Biochemist: What surface of the target does this binder cover?

Structural biologist: A largely hydrophobic patch of helices and neighboring strands and loops, on a Hyphomicrobium DNA primase/nucleoside triphosphatase C-terminal domain-containing protein. The 70-residue minibinder lays its second helix across it. All structures and binding effects here are computed, not measured.

Biochemist: The target sequence is: MQALRNLQPRANSDDISWRIGIFAIERLRPDPNNWLAPSALWTEYSLWCRKKDVQPLPVANFLQKFDEAATILGVRKLRAGDEVGYARIAFKPTA

The starting binder, our first reference, is: PSRRAIRRKMRTLRRELAEWRRKLADALARRRRARPGSREYEAIDDEVDYARSEIRWIRLELMFAEHALQ

Modelled complex:
Amino acid sequence: MQALRNLQPRANSDDISWRIGIFAIERLRPDPNNWLAPSALWTEYSLWCRKKDVQPLPVANFLQKFDEAATILGVRKLRAGDEVGYARIAFKPTA
Amino acid sequence: PSRRAIRRKMRTLRRELAEWRRKLADALARRRRARPGSREYEAIDDEVDYARSEIRWIRLELMFAEHALQ
Repeated sequence: MQALRNLQPRANSDDISWRIGIFAIERLRPDPNNWLAPSALWTEYSLWCRKKDVQPLPVANFLQKFDEAATILGVRKLRAGDEVGYARIAFKPTA
Repeated sequence: PSRRAIRRKMRTLRRELAEWRRKLADALARRRRARPGSREYEAIDDEVDYARSEIRWIRLELMFAEHALQ
């Protein structure tokens, strides 16, 4: 599996991809019985960024970059009604 | 986190990885016996896909932990 190399630290725009990989590991987990709306994912990401004293990406840019990480992690996008969201992931419990 | 805590988490992750690899192997064996295109095959294929996802997540966590020990 070579997909993990895309999440390695880099000195350019790939630092953003690395940061999204860290966000995923710190705040998300696989969960076969859950589905996350993009708005919920964005809200958690932006809160996480504020805790890290980092400016979050605009929502569209974040979702584009997250979709790349999601593909690497095997996270599926599924439609629920009129909205496409992220299946089989959940937020980790707040510490 | 301390280096001791990181190593402890890595041991847990390796244990979980071994468990998911066994689950994947079992699911793959069952899929070979199921008729392609059947609902049983599709259900097992979902299990395979999910087990592979768990393995990817654990391997990513291990990669970050190994980096943190550098």

On that second helix, binder Met63 touches target Leu4 and Gln8. Should I worry that M63L might wreck binding?

Structural biologist: No, predicted binding is about the same. Leucine keeps only the Gln8 contact, suggesting that this position need not reach Leu4. The reference stays.

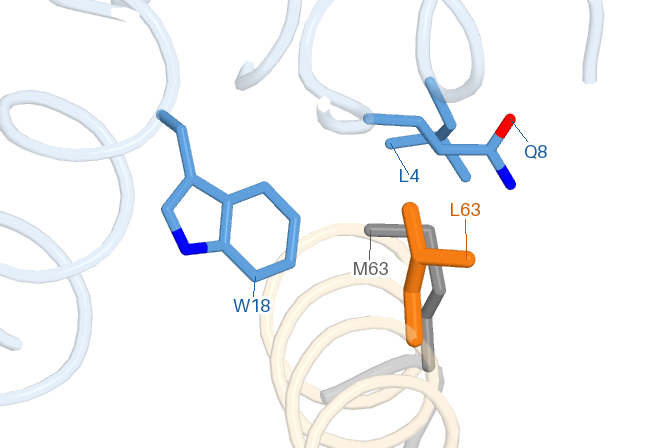
M63L near target Leu4, Gln8 and Trp18, with the old side chain gray, the new one orange and target residues blue. In every panel, a dashed line is a polar contact in that particular model; the description keeps to bonds found in a majority of the models.

Biochemist: Binder Trp57 rests against target Ala24, Leu28, Pro30, Leu73, Val75 and Ile89. Does binding survive W57Y intact?

Structural biologist: No, it is predicted to weaken, and the mutant has no reliable placement. Tyrosine's hydroxyl may be poorly accommodated in this greasy pocket.

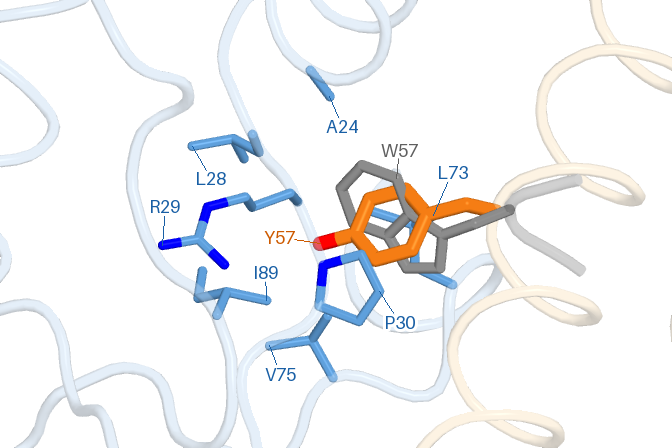
W57Y among target Ala24, Leu28, Pro30, Leu73, Val75 and Ile89.

Biochemist: Binder Asp49 just grazes target Arg88. Does D49L improve, impair or maintain binding, by your estimate?

Structural biologist: It likely impairs it, and no convincing complex is predicted. Leucine removes a negative charge that may attract the arginine even without close contact.

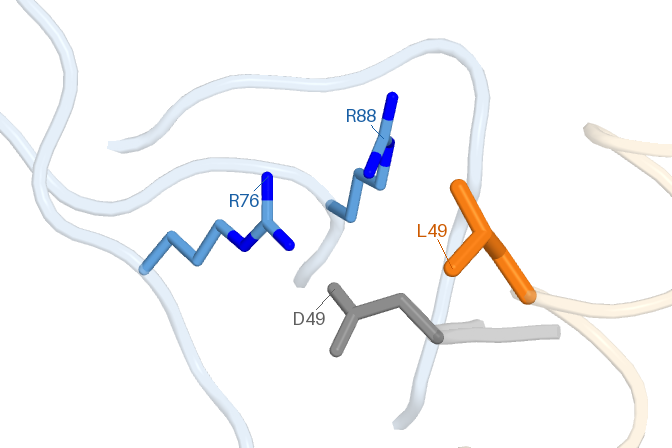
D49L beside target Arg76 and Arg88.

Biochemist: Binder Leu60 meets target Leu4, Leu7, Ile25 and Leu73. True or false: L60R makes a weaker binder.

Structural biologist: True, as predicted here. The mutant's position is uncertain, but burying a charge among those aliphatic side chains is probably costly.

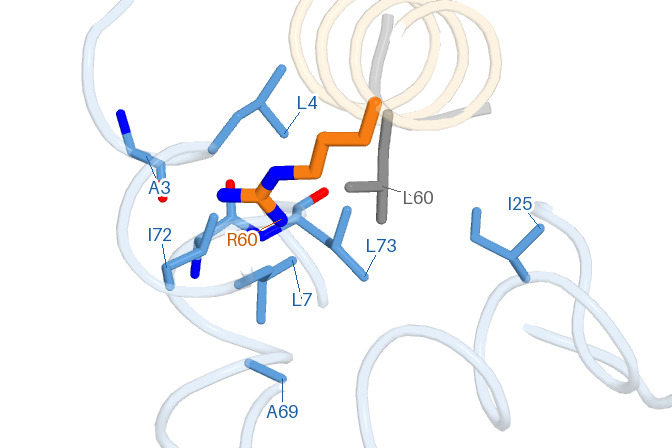
L60R laid onto the earlier design's pose, near target Leu4, Leu7, Ile25 and Leu73.

Biochemist: Binder Phe64 covers Trp18, Gly21, Ile22 and Ile25 on a target helix. Before I order F64I, does it hurt binding?

Structural biologist: No, it is predicted to help greatly, and this mutant becomes the reference. Isoleucine keeps Trp18, Ile22 and Ile25. Elsewhere, binder Leu60 reaches target Gly21, and binder Asp49 gains a salt bridge to target Arg76. A compact, branched side chain may let the whole helix settle better.

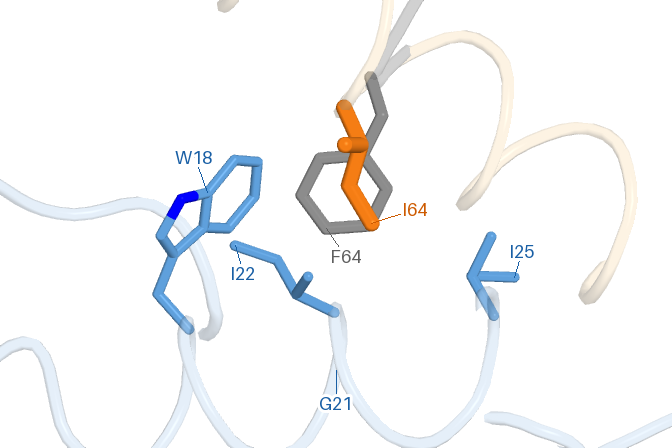
F64I against target Trp18, Gly21, Ile22 and Ile25.

Biochemist: Binder Asp49 now pairs with target Arg76 and Arg88. I'm worried D49Y might ruin binding. Should I be?

Structural biologist: Yes, binding is predicted to worsen sharply. Tyrosine leans on Arg88, but both salt bridges go, as does the hydrogen bond from binder Ser53 to the backbone of target Leu73. Together with D49L, this suggests the charge matters.

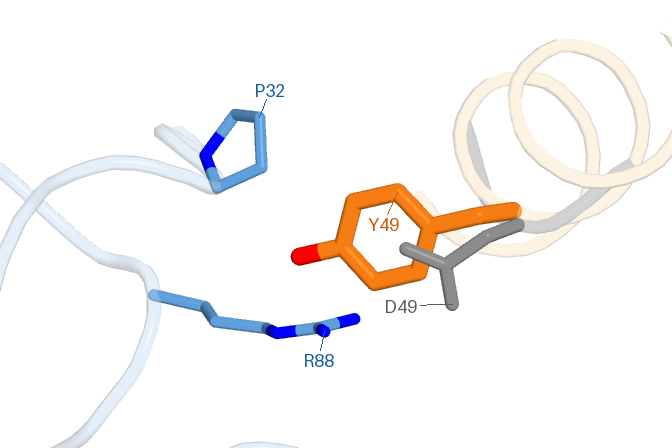
D49Y near target Pro32 and Arg88, with the old binder laid onto the new pose.

Biochemist: Binder Ile64 sits on target Trp18, Ile22 and Ile25. Does binding come through I64E intact?

Structural biologist: No, predicted binding is far weaker, with no dependable arrangement of the pair. A carboxylate would probably shed water against this nonpolar patch and get little in return.

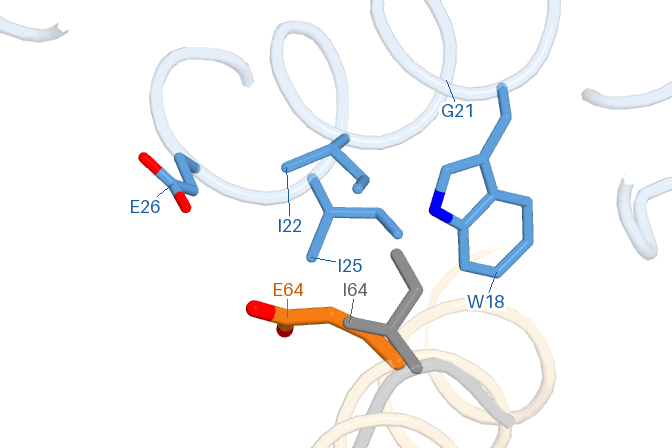
I64E near target Trp18, Gly21, Ile22, Ile25 and Glu26.

Biochemist: In the reference, binder Trp57 fills its pocket, also touching target Ile25 and hydrogen-bonding to the backbone of target Leu73. What is your estimate for W57F: better, worse or unchanged?

Structural biologist: Predicted binding improves, so the reference now carries W57F/F64I. Phenylalanine contacts target Leu28, Arg29, Pro30, Leu73 and Ile89. Binder Ser53, Arg56 and Ile64 pick up target Pro30, Gly74 and Gly21, respectively. The hydrogen bonds to Leu73 and the salt bridge to target Arg76 disappear, so the fit of a smaller, wholly nonpolar ring seems to outweigh them. The contrast with tyrosine points to the hydroxyl, though that mutant has a different parent.

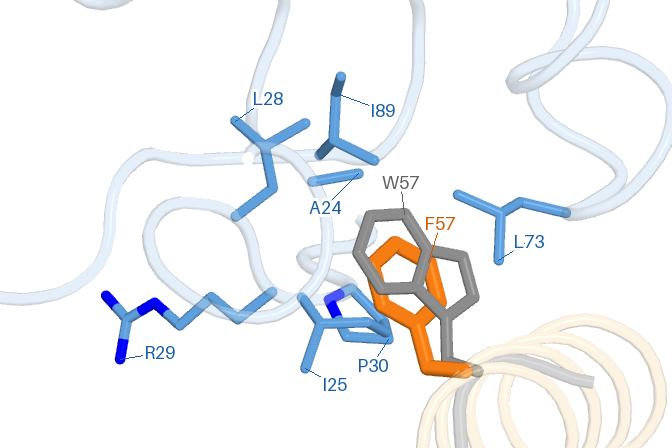
W57F among target Ala24, Ile25, Leu28, Arg29, Pro30, Leu73 and Ile89.

Biochemist: Binder Tyr50 lies against target Pro30 and Pro32. True or false: Y50W weakens binding.

Structural biologist: True, and the predicted loss is large. Tryptophan retains only Pro32. Aromatic rings pack well against prolines, but the bulkier indole may be unable to meet both.

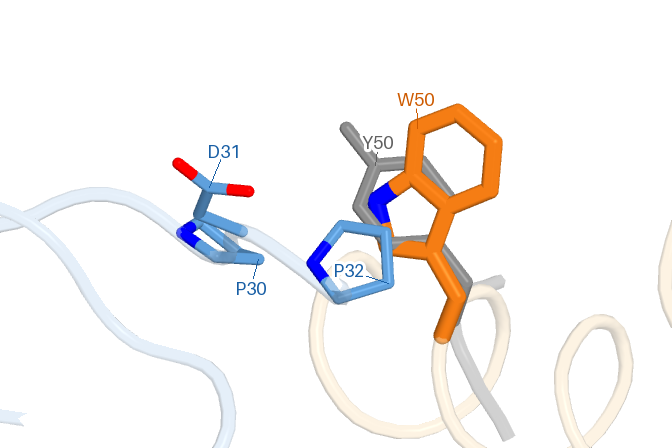
Y50W beside target Pro30, Asp31 and Pro32.

Biochemist: Binder Glu54 also touches target Pro30. Before E54R goes on the order sheet, does it harm binding?

Structural biologist: No, it is predicted to be essentially neutral. Arginine still touches Pro30, so that contact probably depends little on charge. The reference keeps glutamate.

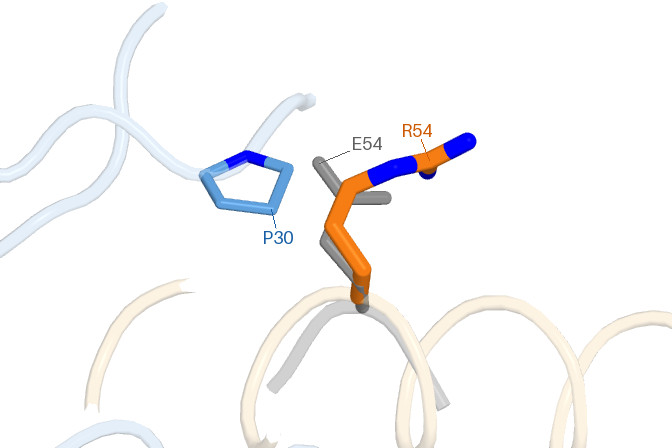
E54R next to target Pro30.

Biochemist: Binder Ile64 now contacts target Trp18, Gly21, Ile22 and Ile25. Should I be nervous about I64M?

Structural biologist: Yes, modelled binding is much worse. Methionine keeps the others but loses Ile25. Hydrophobicity alone seems insufficient: a flexible, unbranched chain may fit less snugly.

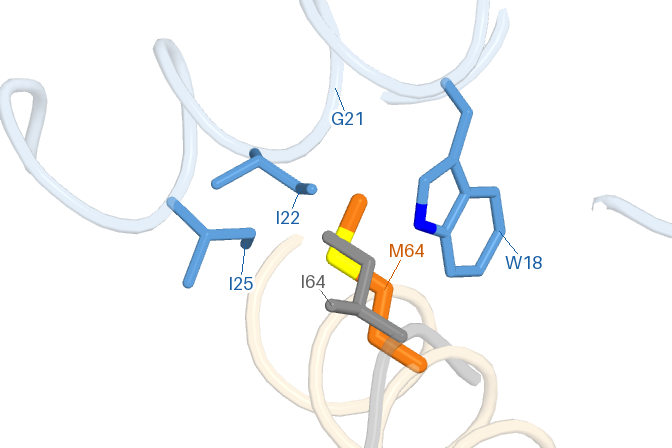
I64M against target Trp18, Gly21, Ile22 and Ile25.

Biochemist: Binder Glu61 leans on target Ile25. Does binding survive E61Q?

Structural biologist: It is predicted to weaken greatly. Glutamine still touches Ile25, so the contacts don't explain it. The negative charge may matter at longer range.

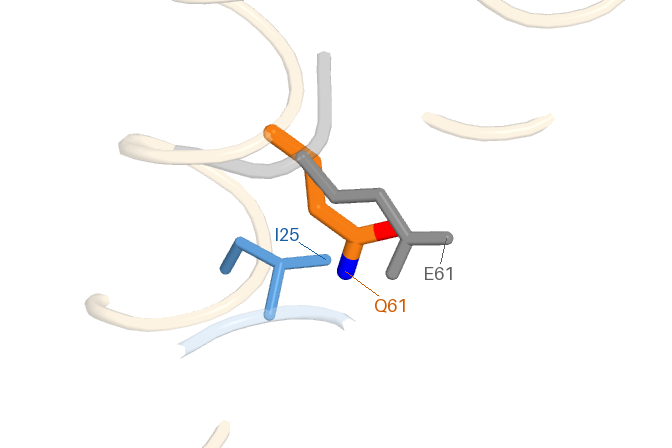
E61Q beside target Ile25.

Biochemist: Staying with binder Glu61 against target Ile25, estimate whether E61R improves, impairs or maintains binding.

Structural biologist: It likely impairs it severely, and the predicted placement is unreliable. Removing and reversing the charge are both costly, consistent with a preference for an acid here.

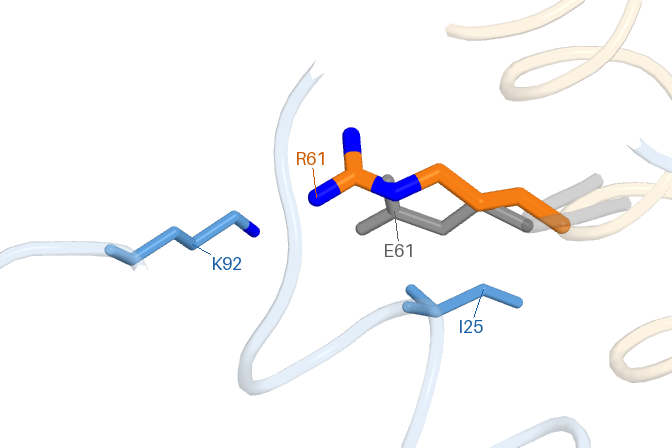
E61R near target Ile25 and Lys92.

Biochemist: Binder Leu60 now nestles against target Ile25 and Leu73. True or false: L60F gives a weaker binder.

Structural biologist: True, far weaker in the prediction. Phenylalanine keeps both partners and adds target Gly21 and Ile72, so lost contacts aren't the explanation. The ring may crowd a space better suited to leucine.

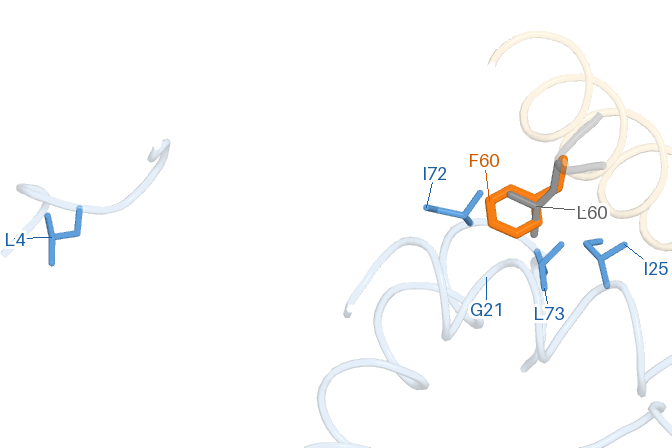
L60F among target Leu4, Gly21, Ile25, Ile72 and Leu73.

Biochemist: Binder Arg59 only brushes target Met1. Before I order R59W, will binding suffer?

Structural biologist: Yes, it is expected to suffer badly. Tryptophan finds no lasting partner, and binder Ile64 loses target Gly21. Those small changes leave so large an effect unexplained.

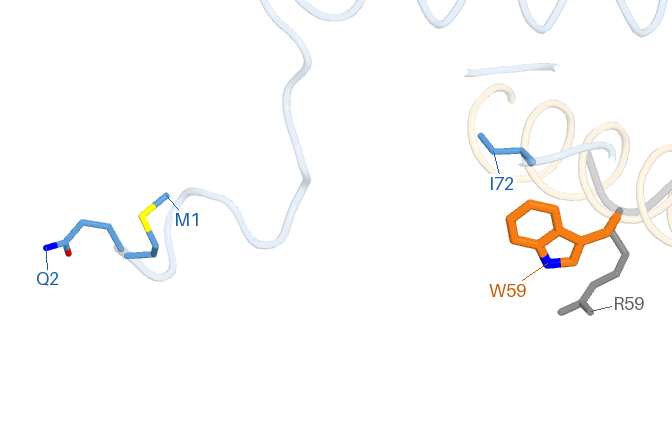
R59W near target Met1, Gln2 and Ile72.

Biochemist: Back to binder Ile64, on target Trp18, Gly21, Ile22 and Ile25. Is I64A cause for worry?

Structural biologist: Yes, binding is predicted to worsen, though less than with methionine or glutamate. Alanine reaches only Trp18. Other contacts shift: binder Asp49 regains target Arg76, while binder Phe57 trades target Arg29 and Ile89 for Val75. A methyl group is probably too small to cover the patch.

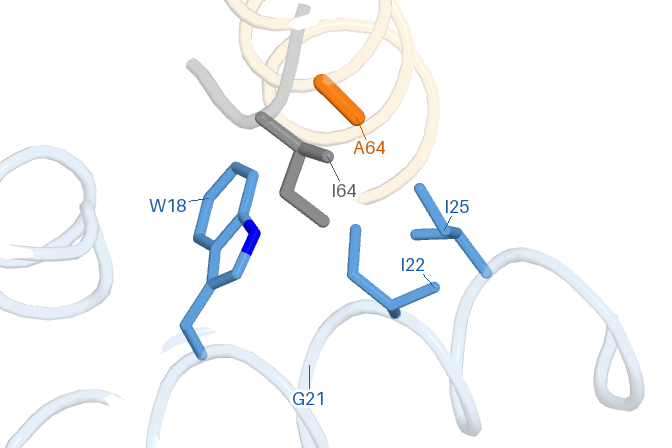
I64A against target Trp18, Gly21, Ile22 and Ile25.

Biochemist: Which design comes out best overall?

Structural biologist: W57F/F64I, which has a confidently modelled interface and is predicted to bind far better than the start. Its sequence is: PSRRAIRRKMRTLRRELAEWRRKLADALARRRRARPGSREYEAIDDEVDYARSEIRFIRLELMIAEHALQ

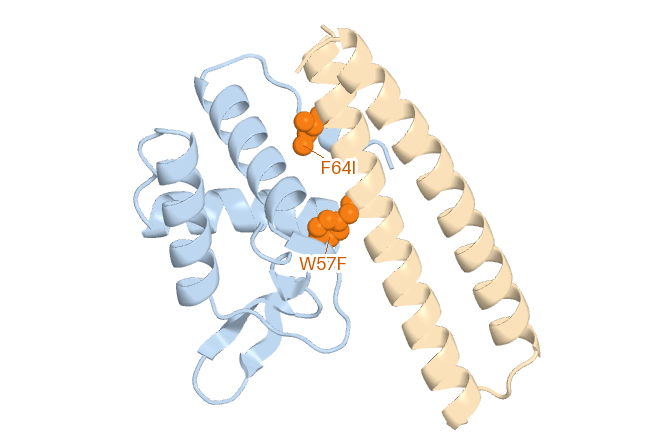
The final complex, with the target pale blue, the binder pale orange and the W57F/F64I side chains as orange spheres.

Biochemist: So what does this target want from a binder?

Structural biologist: The predictions favor a helix with a closely fitted hydrophobic stripe. Binder Phe57 occupies the pocket around target Leu28, Pro30, Leu73 and Ile89. Binder Leu60 spans target Ile25 and Leu73, and the branched binder Ile64 covers the target helix from Trp18 to Ile25.

Around that stripe, they favor binder Tyr50 against the target's prolines, binder Asp49 facing target Arg88 and, for less obvious reasons, binder Glu61 and Arg59. Binder positions 54 and 63 each tolerate the one alternative tried.

On the binder, they argue against charge at 60 or 64, a hydroxyl on the ring at 57, loss of the acids at 49 and 61, and bulkier aromatics at 50, 59 or 60. At 64, phenylalanine, methionine and alanine all trail isoleucine. Matching the target's shape appears to count for more than adding bulk or contacts.